A binder for this site on adenylyl-sulfate kinase faces a mixed chemical problem: greasy side chains on the target's helices lie beside charged ones. Covering the former sheds water favorably, while burying the latter without a partner is costly.

Target sequence: MLQRGVTVWFTGLSSAGKTTLSRVVASELRSLGYQIEILDDDLLRENLSNDLGFSKADRDENIRRIGFVATLLTRNNVIVLVCAISPYRHIREEVRNSIGNFIEVYVNASLDICEKRDIKGLYQKARAGQIKNFTGIDDPYEPPLNPTLECRTDLETIEESANKVLLKMAELGYINALSKKTNNLY

Starting binder, a 66-residue minibinder: MDEEIEEILEELFNFATGRKRSKEYEEDLVKALKKLAKEFGLKNLSDEQARAYLKFLVKYLERIIQ

In silico complex, binder last:
């Protein structure tokens, strides 16, 4: 299967559903025969950015590092799924320009919903003052102004959101939505 | 930068497939990655950090080869 590299960048608050959505999208892409890689900020901070904190400058540097890896993989025709809060518009625009083939997915759930979910217990710790500079509590999140698409994970099922991502990828020519490994064309 | 990226990708592929796999070649890749990262706007990477990038990139390239 011929494959065009693209970075699908999931941005949004902690517990908005970025990781879950990206995993469902990855599973579907793999079942269709595509070669994909997931770059998860939590894992990458542990391995590539353990020298960085959560100041604006360190957050910007961390996103640049993710963007560097994504650029190299995308240029090697890998489909790259990035999961990072990536709270600032300017750095998202910078990495978009560097990568080129880029789909910005705004994974949008309200702060209230994200706090109720609180998947990792991090909102509770932030509200208790145990974590400082937490995005959405004491640091800002800047929503994308012109995302390639928006997934309202507070209003959609995970399957609905994943389908929106896959259909957008097909619309833009990165995948064939009708392509299954060996047997389906429309 | 696009040409430099393409050169590094070719050398990463050669390293990942085992076509070129010496300590000297690996060190040349580390130097090239540090240079490219700096041009990309990253803070200066240590050799240890650059090797971590090499490891991640090779890991992904190995999956494609299989």
């Amino acid at each position: 299967m011929l494959q065009r590299g693209v970075t699908v960048w999931f941005t949004g608050l902690s517990s908005a559903g970025k990781t879950t959505l990206s995993r469902v999208v990855a599973s579907e892409l793999r079942s269709l025969g595509y070669q994909i890689e997931i770059l998860d900020d939590d894992l990458l901070r542990e391995n590539l950015s353990n020298d960085l904190g959560f100041s604006k400058a360190d957050r910007d540097e961390n996103i640049r590092r993710i963007g560097f890896v994504a650029t190299l993989l995308t240029r090697n025709n890998v489909i790259v799924l990035v999961c990072a809060i990536s709270p600032y518009r300017h750095i998202r625009e910078e990495v978009r320009n560097s990568i080129g083939n880029f789909i910005e997915v705004y994974v949008n759930a309200s702060l209230d919903i994200c706090e109720k979910r609180d998947i990792k217990g991090l909102y509770q710790k932030a509200r208790a003052g145990q974590i400082k500079n937490f995005t959405g509590i004491d640091d800002p999140y800047e929503p994308p102004l012109n995302p390639t698409l928006e997934c309202r994970t507070d209003l959609e099922t995970i399957e609905e959101s994943a389908n929106k991502v896959l259909l957008k990828m097909a619309e833009l020519g990165y995948i064939n939505a009708l392509s299954k490994k060996t047997n389906n064309l429309y | 930068m696009d040409e430099e990226i393409e050169e590094i990708l070719e050398e990463l592929f050669n390293f990942a497939t085992g076509r070129k796999r010496s300590k000297e070649y690996e060190e040349d890749l580390v130097k090239a990655l540090k240079k490219l990262a700096k041009e990309f706007g990253l803070k200066n990477l240590s050799d240890e950090q650059a090797r971590a990038y090499l490891k991640f990139l090779v890991k992904y390239l190995e999956r494609i080869i299989q």

Every structure and every effect on binding here is a computational prediction, not a measurement. Each step mutates the template, meaning the best binder so far, and is compared with it.

## Step 1: Phe56Val

Q: Phe56, in the binder's third helix, rests against target Leu44 and Leu48. Could Phe56Val weaken the interaction?

A: Unlikely; predicted binding stays similar, and the template stands. Valine keeps only Leu48, suggesting that a ring is dispensable here.

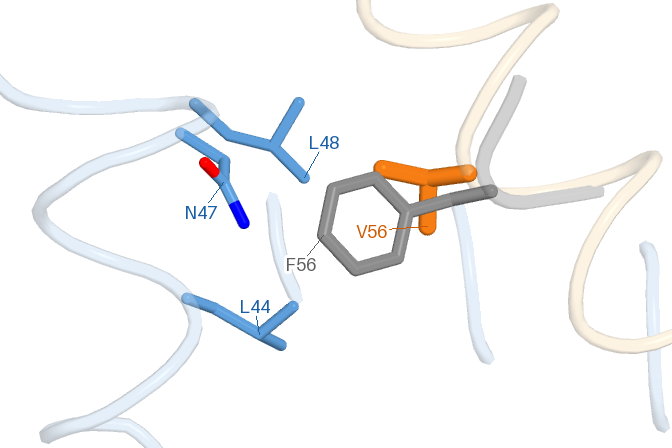
Phe56Val beside target Leu44, Asn47 and Leu48, with the old side chain gray, the new orange and target residues blue. Dashes in these pictures mark polar contacts in a single prediction; the discussion ignores those that don't recur across predictions.

## Step 2: Ala37Arg and Phe56Tyr

Q: Ala37, in helix 2, touches target Phe68, while Phe56 meets the two leucines. Does binding rise after Ala37Arg and Phe56Tyr?

A: No, predicted binding falls sharply, with no reliable docking. Both mutations bring polar groups to greasy surfaces, so either could be responsible.

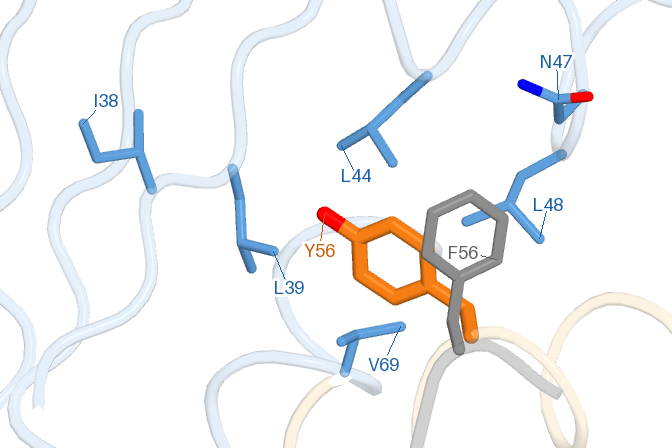
Phe56Tyr near target Leu39, Leu44, Leu48 and Val69.

## Step 3: Leu42Met

Q: Loop residue Leu42 lies against target Arg64, Arg65 and Phe68. Would Leu42Met make the binder worse or better?

A: Better, by prediction, and the template takes Met42. Its partners are unchanged; perhaps the flexible chain fits more snugly between the ring and the arginines' hydrocarbon stems.

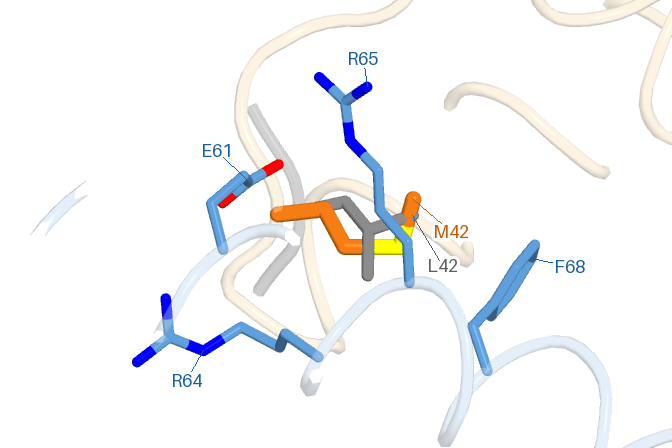
Leu42Met with target Arg64, Arg65 and Phe68.

## Step 4: Tyr53Glu

Q: Tyr53, in helix 3, covers target Leu48, Phe68 and Val69. Could Tyr53Glu weaken the interaction?

A: Yes, it likely weakens it greatly, and no dependable complex emerges. A carboxylate probably cannot afford to give up water for this nonpolar patch.

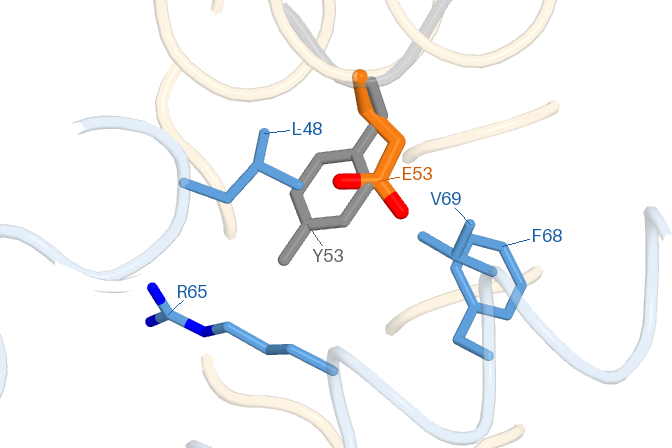
Tyr53Glu with target Leu48, Arg65, Phe68 and Val69.

## Step 5: Ile5Thr and Gly41Leu

Q: Ile5, in helix 1, leans on target Arg75, and loop residue Gly41 grazes target Glu61 and Arg64. Do Ile5Thr and Gly41Leu raise binding?

A: No, computed binding plunges, and the binder's placement becomes uncertain. Threonine offers less greasy surface, and leucine may strain a turn suited to glycine; the two effects cannot be separated.

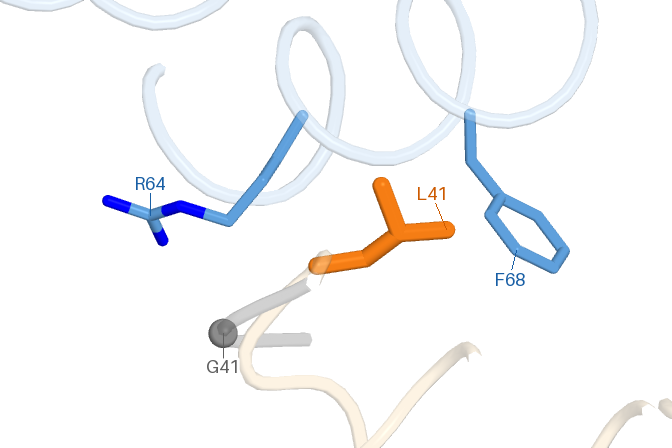
Gly41Leu, overlaid on the template's pose, near target Arg64 and Phe68.

## Step 6: Ala52Val

Q: Ala52, in helix 3, just brushes target Leu48. Would Ala52Val hurt or help?

A: Neither, in the prediction. Valine only skims target Asn47 and Leu48, probably too peripheral to matter.

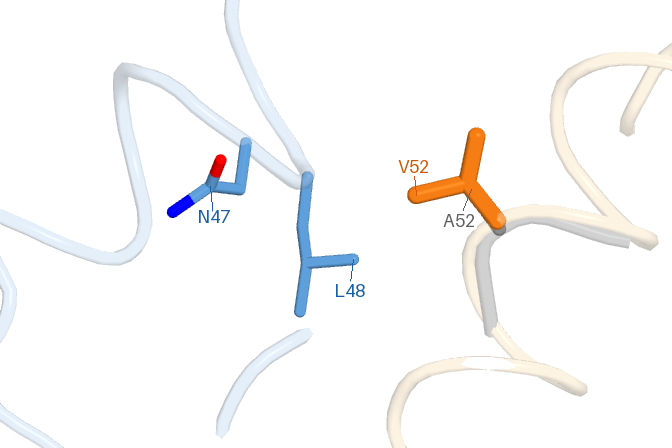
Ala52Val beside target Asn47 and Leu48.

## Step 7: Ile5Arg and Phe56Trp

Q: Ile5 meets target Arg75, and in this template Phe56 contacts target Leu39, Leu44, Leu48 and Val69. Could Ile5Arg with Phe56Trp weaken the interaction?

A: Yes, a large loss is predicted. Trp56 keeps all four partners, but Arg5 leaves Arg75, whose salt bridge shifts from binder Asp2 to Glu6. Repulsion between the arginines is plausible, though tryptophan's bulk may also contribute.

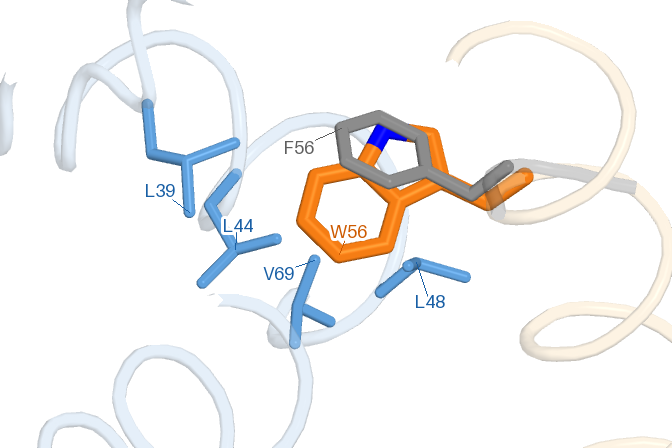
Phe56Trp among target Leu39, Leu44, Leu48 and Val69.

## Step 8: Tyr60Arg

Q: Tyr60, in helix 3, sits against target Glu37, Leu39 and Leu73. Does binding rise after Tyr60Arg?

A: Yes, predicted binding rises greatly, and Arg60 joins the template. It forms a salt bridge with Glu37 while still touching Leu73, so it likely suits this border with both a charged tip and a greasy stem. Binder Leu9 and Leu12 also gain contacts with target Asn76 and Leu72, respectively.

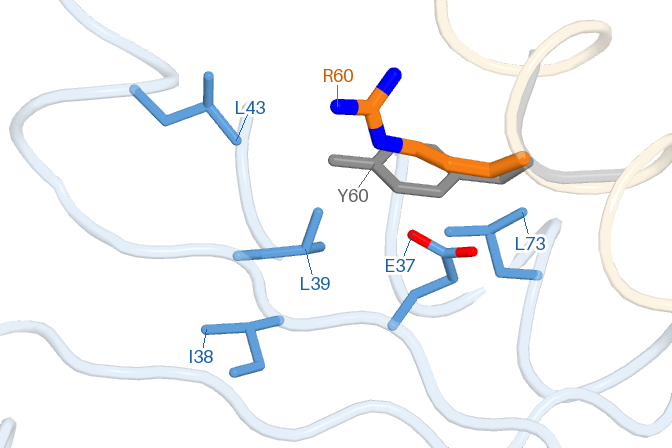
Tyr60Arg with target Glu37, Leu39 and Leu73.

## Step 9: Lys43Glu and Arg63Gln

Q: Loop residue Lys43 pairs with target Asp58 and touches Glu61; Arg63, in helix 3, pairs with target Glu37. Would Lys43Glu and Arg63Gln make the binder worse or better?

A: Much worse, as modelled. Glu43 finds target Arg65 but sits near like charges on Asp51, Asp58 and Glu61, while Gln63 loses its salt bridge. These acidic edges seem to prefer positive partners, though neither mutation is isolated.

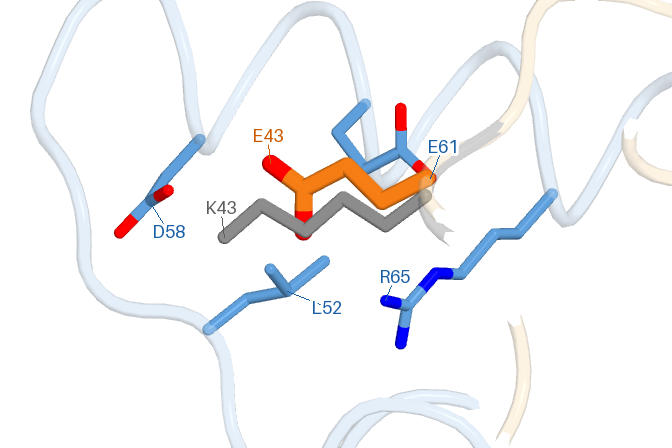
Lys43Glu near target Asp58, Glu61 and Arg65.

## Step 10: Leu57Ile and Ile64Ser

Q: In helix 3, Leu57 contacts target Val69, Leu72 and Leu73, and Ile64 contacts target Gln35 and Val78. Could Leu57Ile with Ile64Ser weaken the interaction?

A: Unlikely; the pair is predicted to strengthen it, and both enter the template. Ile57 keeps only Leu72 and Ser64 only Val78, while binder Tyr53 gains target Arg65. The helix may seat differently, but the contacts do not clearly explain the gain.

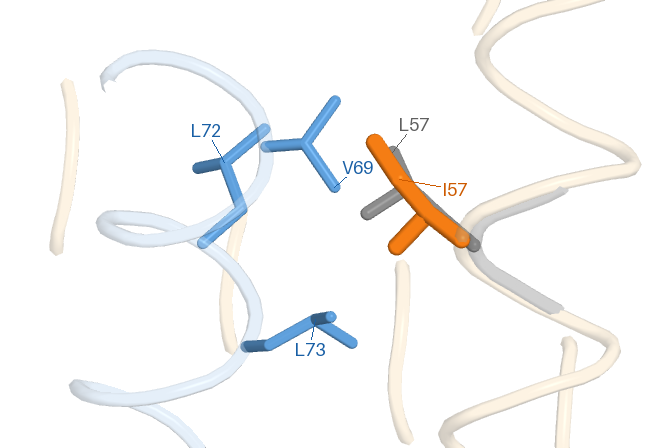
Leu57Ile with target Val69, Leu72 and Leu73.

## Step 11: Tyr53Phe

Q: Tyr53 now covers target Leu48, Arg65, Phe68 and Val69. Does binding rise after Tyr53Phe?

A: No, predicted binding stays flat. Phenylalanine keeps every partner; set beside Tyr53Glu, this suggests that the ring matters and the hydroxyl is optional.

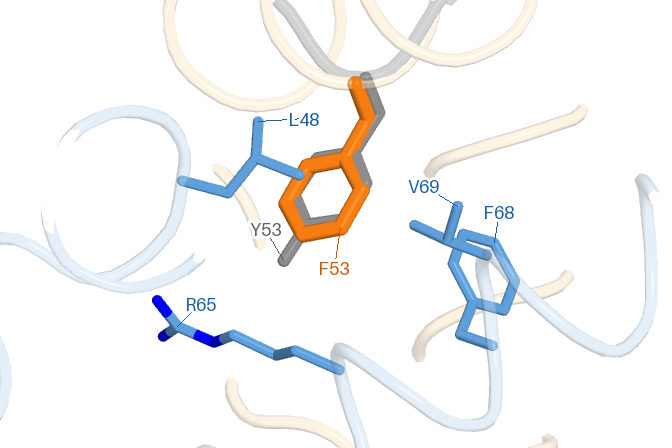
Tyr53Phe with target Leu48, Arg65, Phe68 and Val69.

## Step 12: Ile8Val and Tyr53Phe

Q: Ile8, in helix 1, scarcely reaches target Leu72, and Tyr53 covers its usual patch. Would Ile8Val with Tyr53Phe be worse or better?

A: Neither, by prediction. Phe53 holds the patch and Val8 remains marginal, so the missing methyl group probably contributed little.

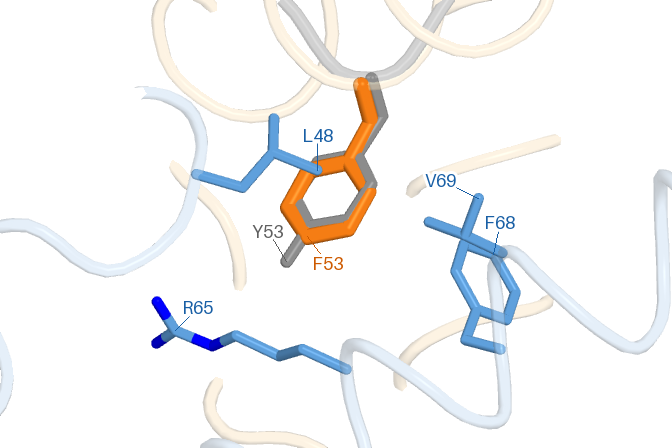
Tyr53Phe, in the double mutant, against target Leu48, Phe68 and Val69.

## Step 13: Leu33Trp and Gln49His

Q: Leu33, in helix 2, touches target Phe68, and Gln49, in helix 3, grazes target Asp51. Could Leu33Trp and Gln49His weaken the interaction?

A: Yes, the predicted loss is large. Trp33 adds target Leu72, and His49 presses on Asp51 and hydrogen-bonds to target Asn50, yet binder Ile5 and Leu9 lose target Thr71 and Asn76. Tryptophan may crowd helix 1, although histidine could share the blame.

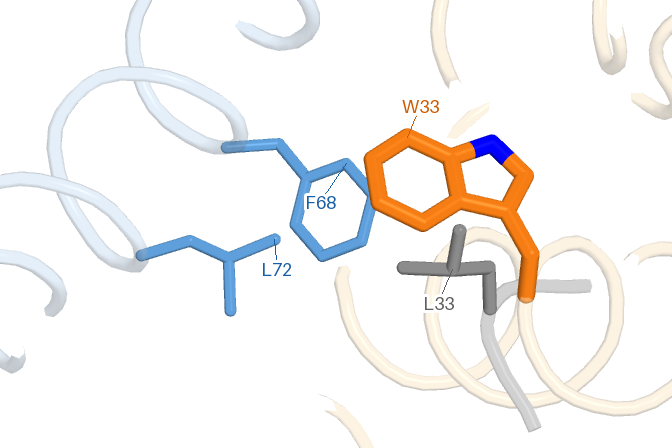
Leu33Trp with target Phe68 and Leu72.

## Step 14: Phe40Met and Tyr53Phe

Q: Phe40, in helix 2, spans target Phe68, Thr71 and Ser98, while Tyr53 meets Phe68 and its neighbors. Do Phe40Met and Tyr53Phe raise binding?

A: No, computed binding holds level. Phe53 keeps its partners and Met40 retains only Phe68, hinting that this is position 40's useful contact.

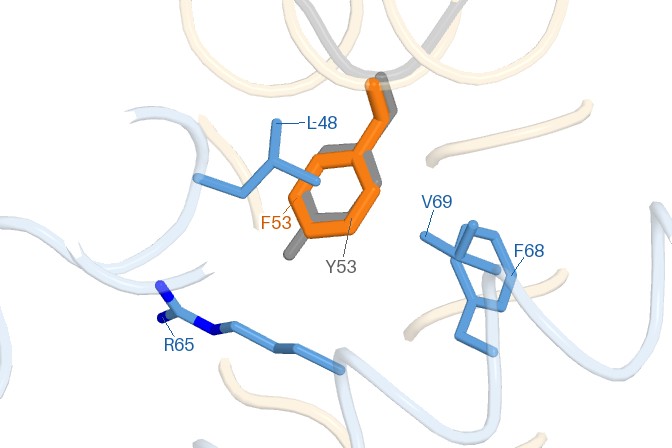
Tyr53Phe, from this pair, beside target Leu48, Arg65, Phe68 and Val69.

## Step 15: Phe40Met and Ser64Ala

Q: The template still has Phe40 on target Phe68, Thr71 and Ser98, and Ser64 on target Val78. Would Phe40Met with Ser64Ala hurt or help?

A: Neither is predicted. Met40 again keeps Phe68 and Ala64 keeps Val78, which apparently suffices.

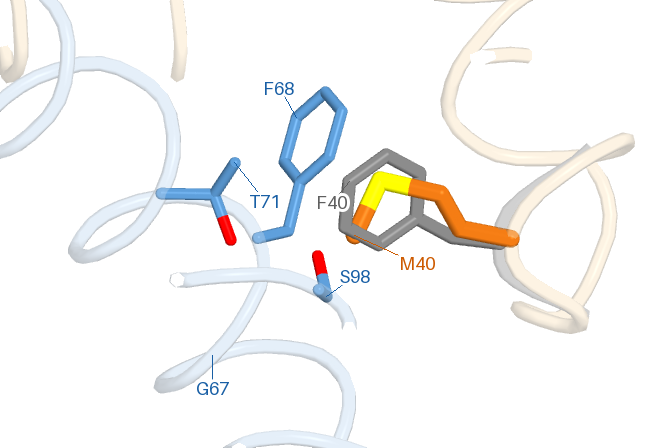
Phe40Met near target Phe68, Thr71 and Ser98.

## Step 16: Ser64Ala

Q: Could Ser64Ala alone, opposite target Val78, weaken the interaction?

A: Unlikely; predicted binding stays similar. Alanine preserves the contact, so serine's hydroxyl seems unnecessary.

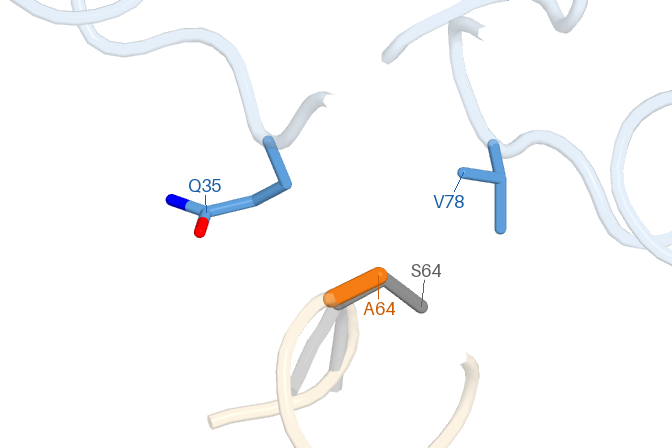
Ser64Ala near target Gln35 and Val78.

## Step 17: Met42Asn

Q: Met42 lies against target Arg64, Arg65 and Phe68. Does binding rise after Met42Asn?

A: No, predicted binding falls. Asparagine keeps only Arg64, and is probably too short and polar to cover the ring as leucine and methionine do.

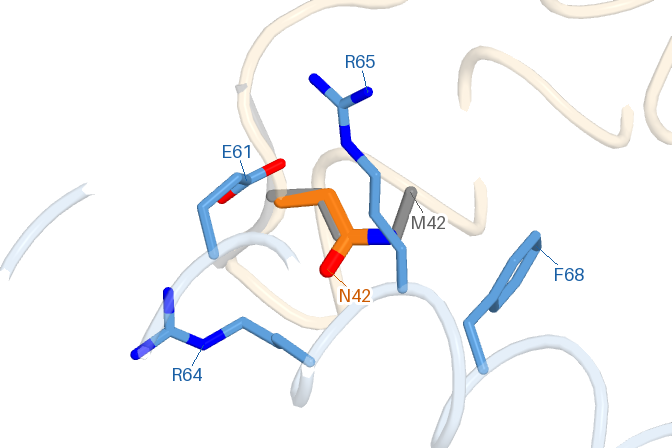
Met42Asn near target Arg64, Arg65 and Phe68.

## What the target wants

The best design is the template from step 10, carrying Leu42Met, Leu57Ile, Tyr60Arg and Ile64Ser. It is predicted to bind far better than the start, with a confidently modelled interface.

Final binder: MDEEIEEILEELFNFATGRKRSKEYEEDLVKALKKLAKEFGMKNLSDEQARAYLKFIVKRLERSIQ

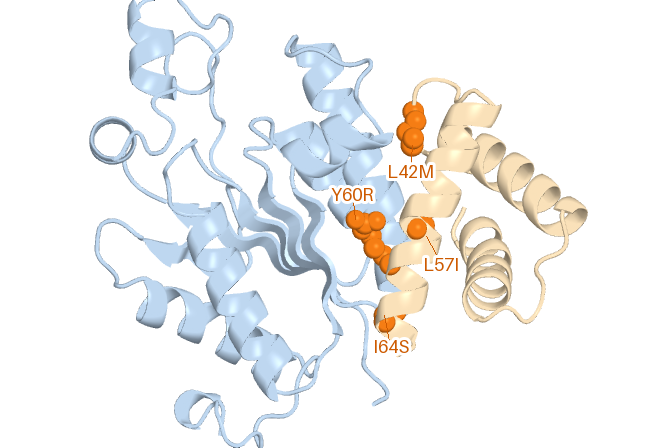
The final complex, with the target pale blue, the binder pale orange and the changed side chains as orange spheres.

The predictions favor a greasy center over target Leu48, Phe68, Val69 and Leu72. On the binder, that means an aromatic ring at 53, methionine at 42, and nonpolar residues at 33, 40, 56 and 57, with some freedom at 40 and 56. Helix 1 extends this surface through Ile5, Leu9 and Leu12.

At the rim, they favor complementary charge, above all Arg60 facing target Glu37. The best design also pairs its Arg63 with Glu37, Lys43 with target Asp58, and Asp2 with target Arg75. Serine or alanine serves at 64.

They disfavor glutamate at 53 and asparagine at 42. With less certainty, since these mutations came in pairs, they warn against polar replacements for Ile5, removing the positive charges at 43 and 63, and extra bulk at 33, 37, 41 or 56.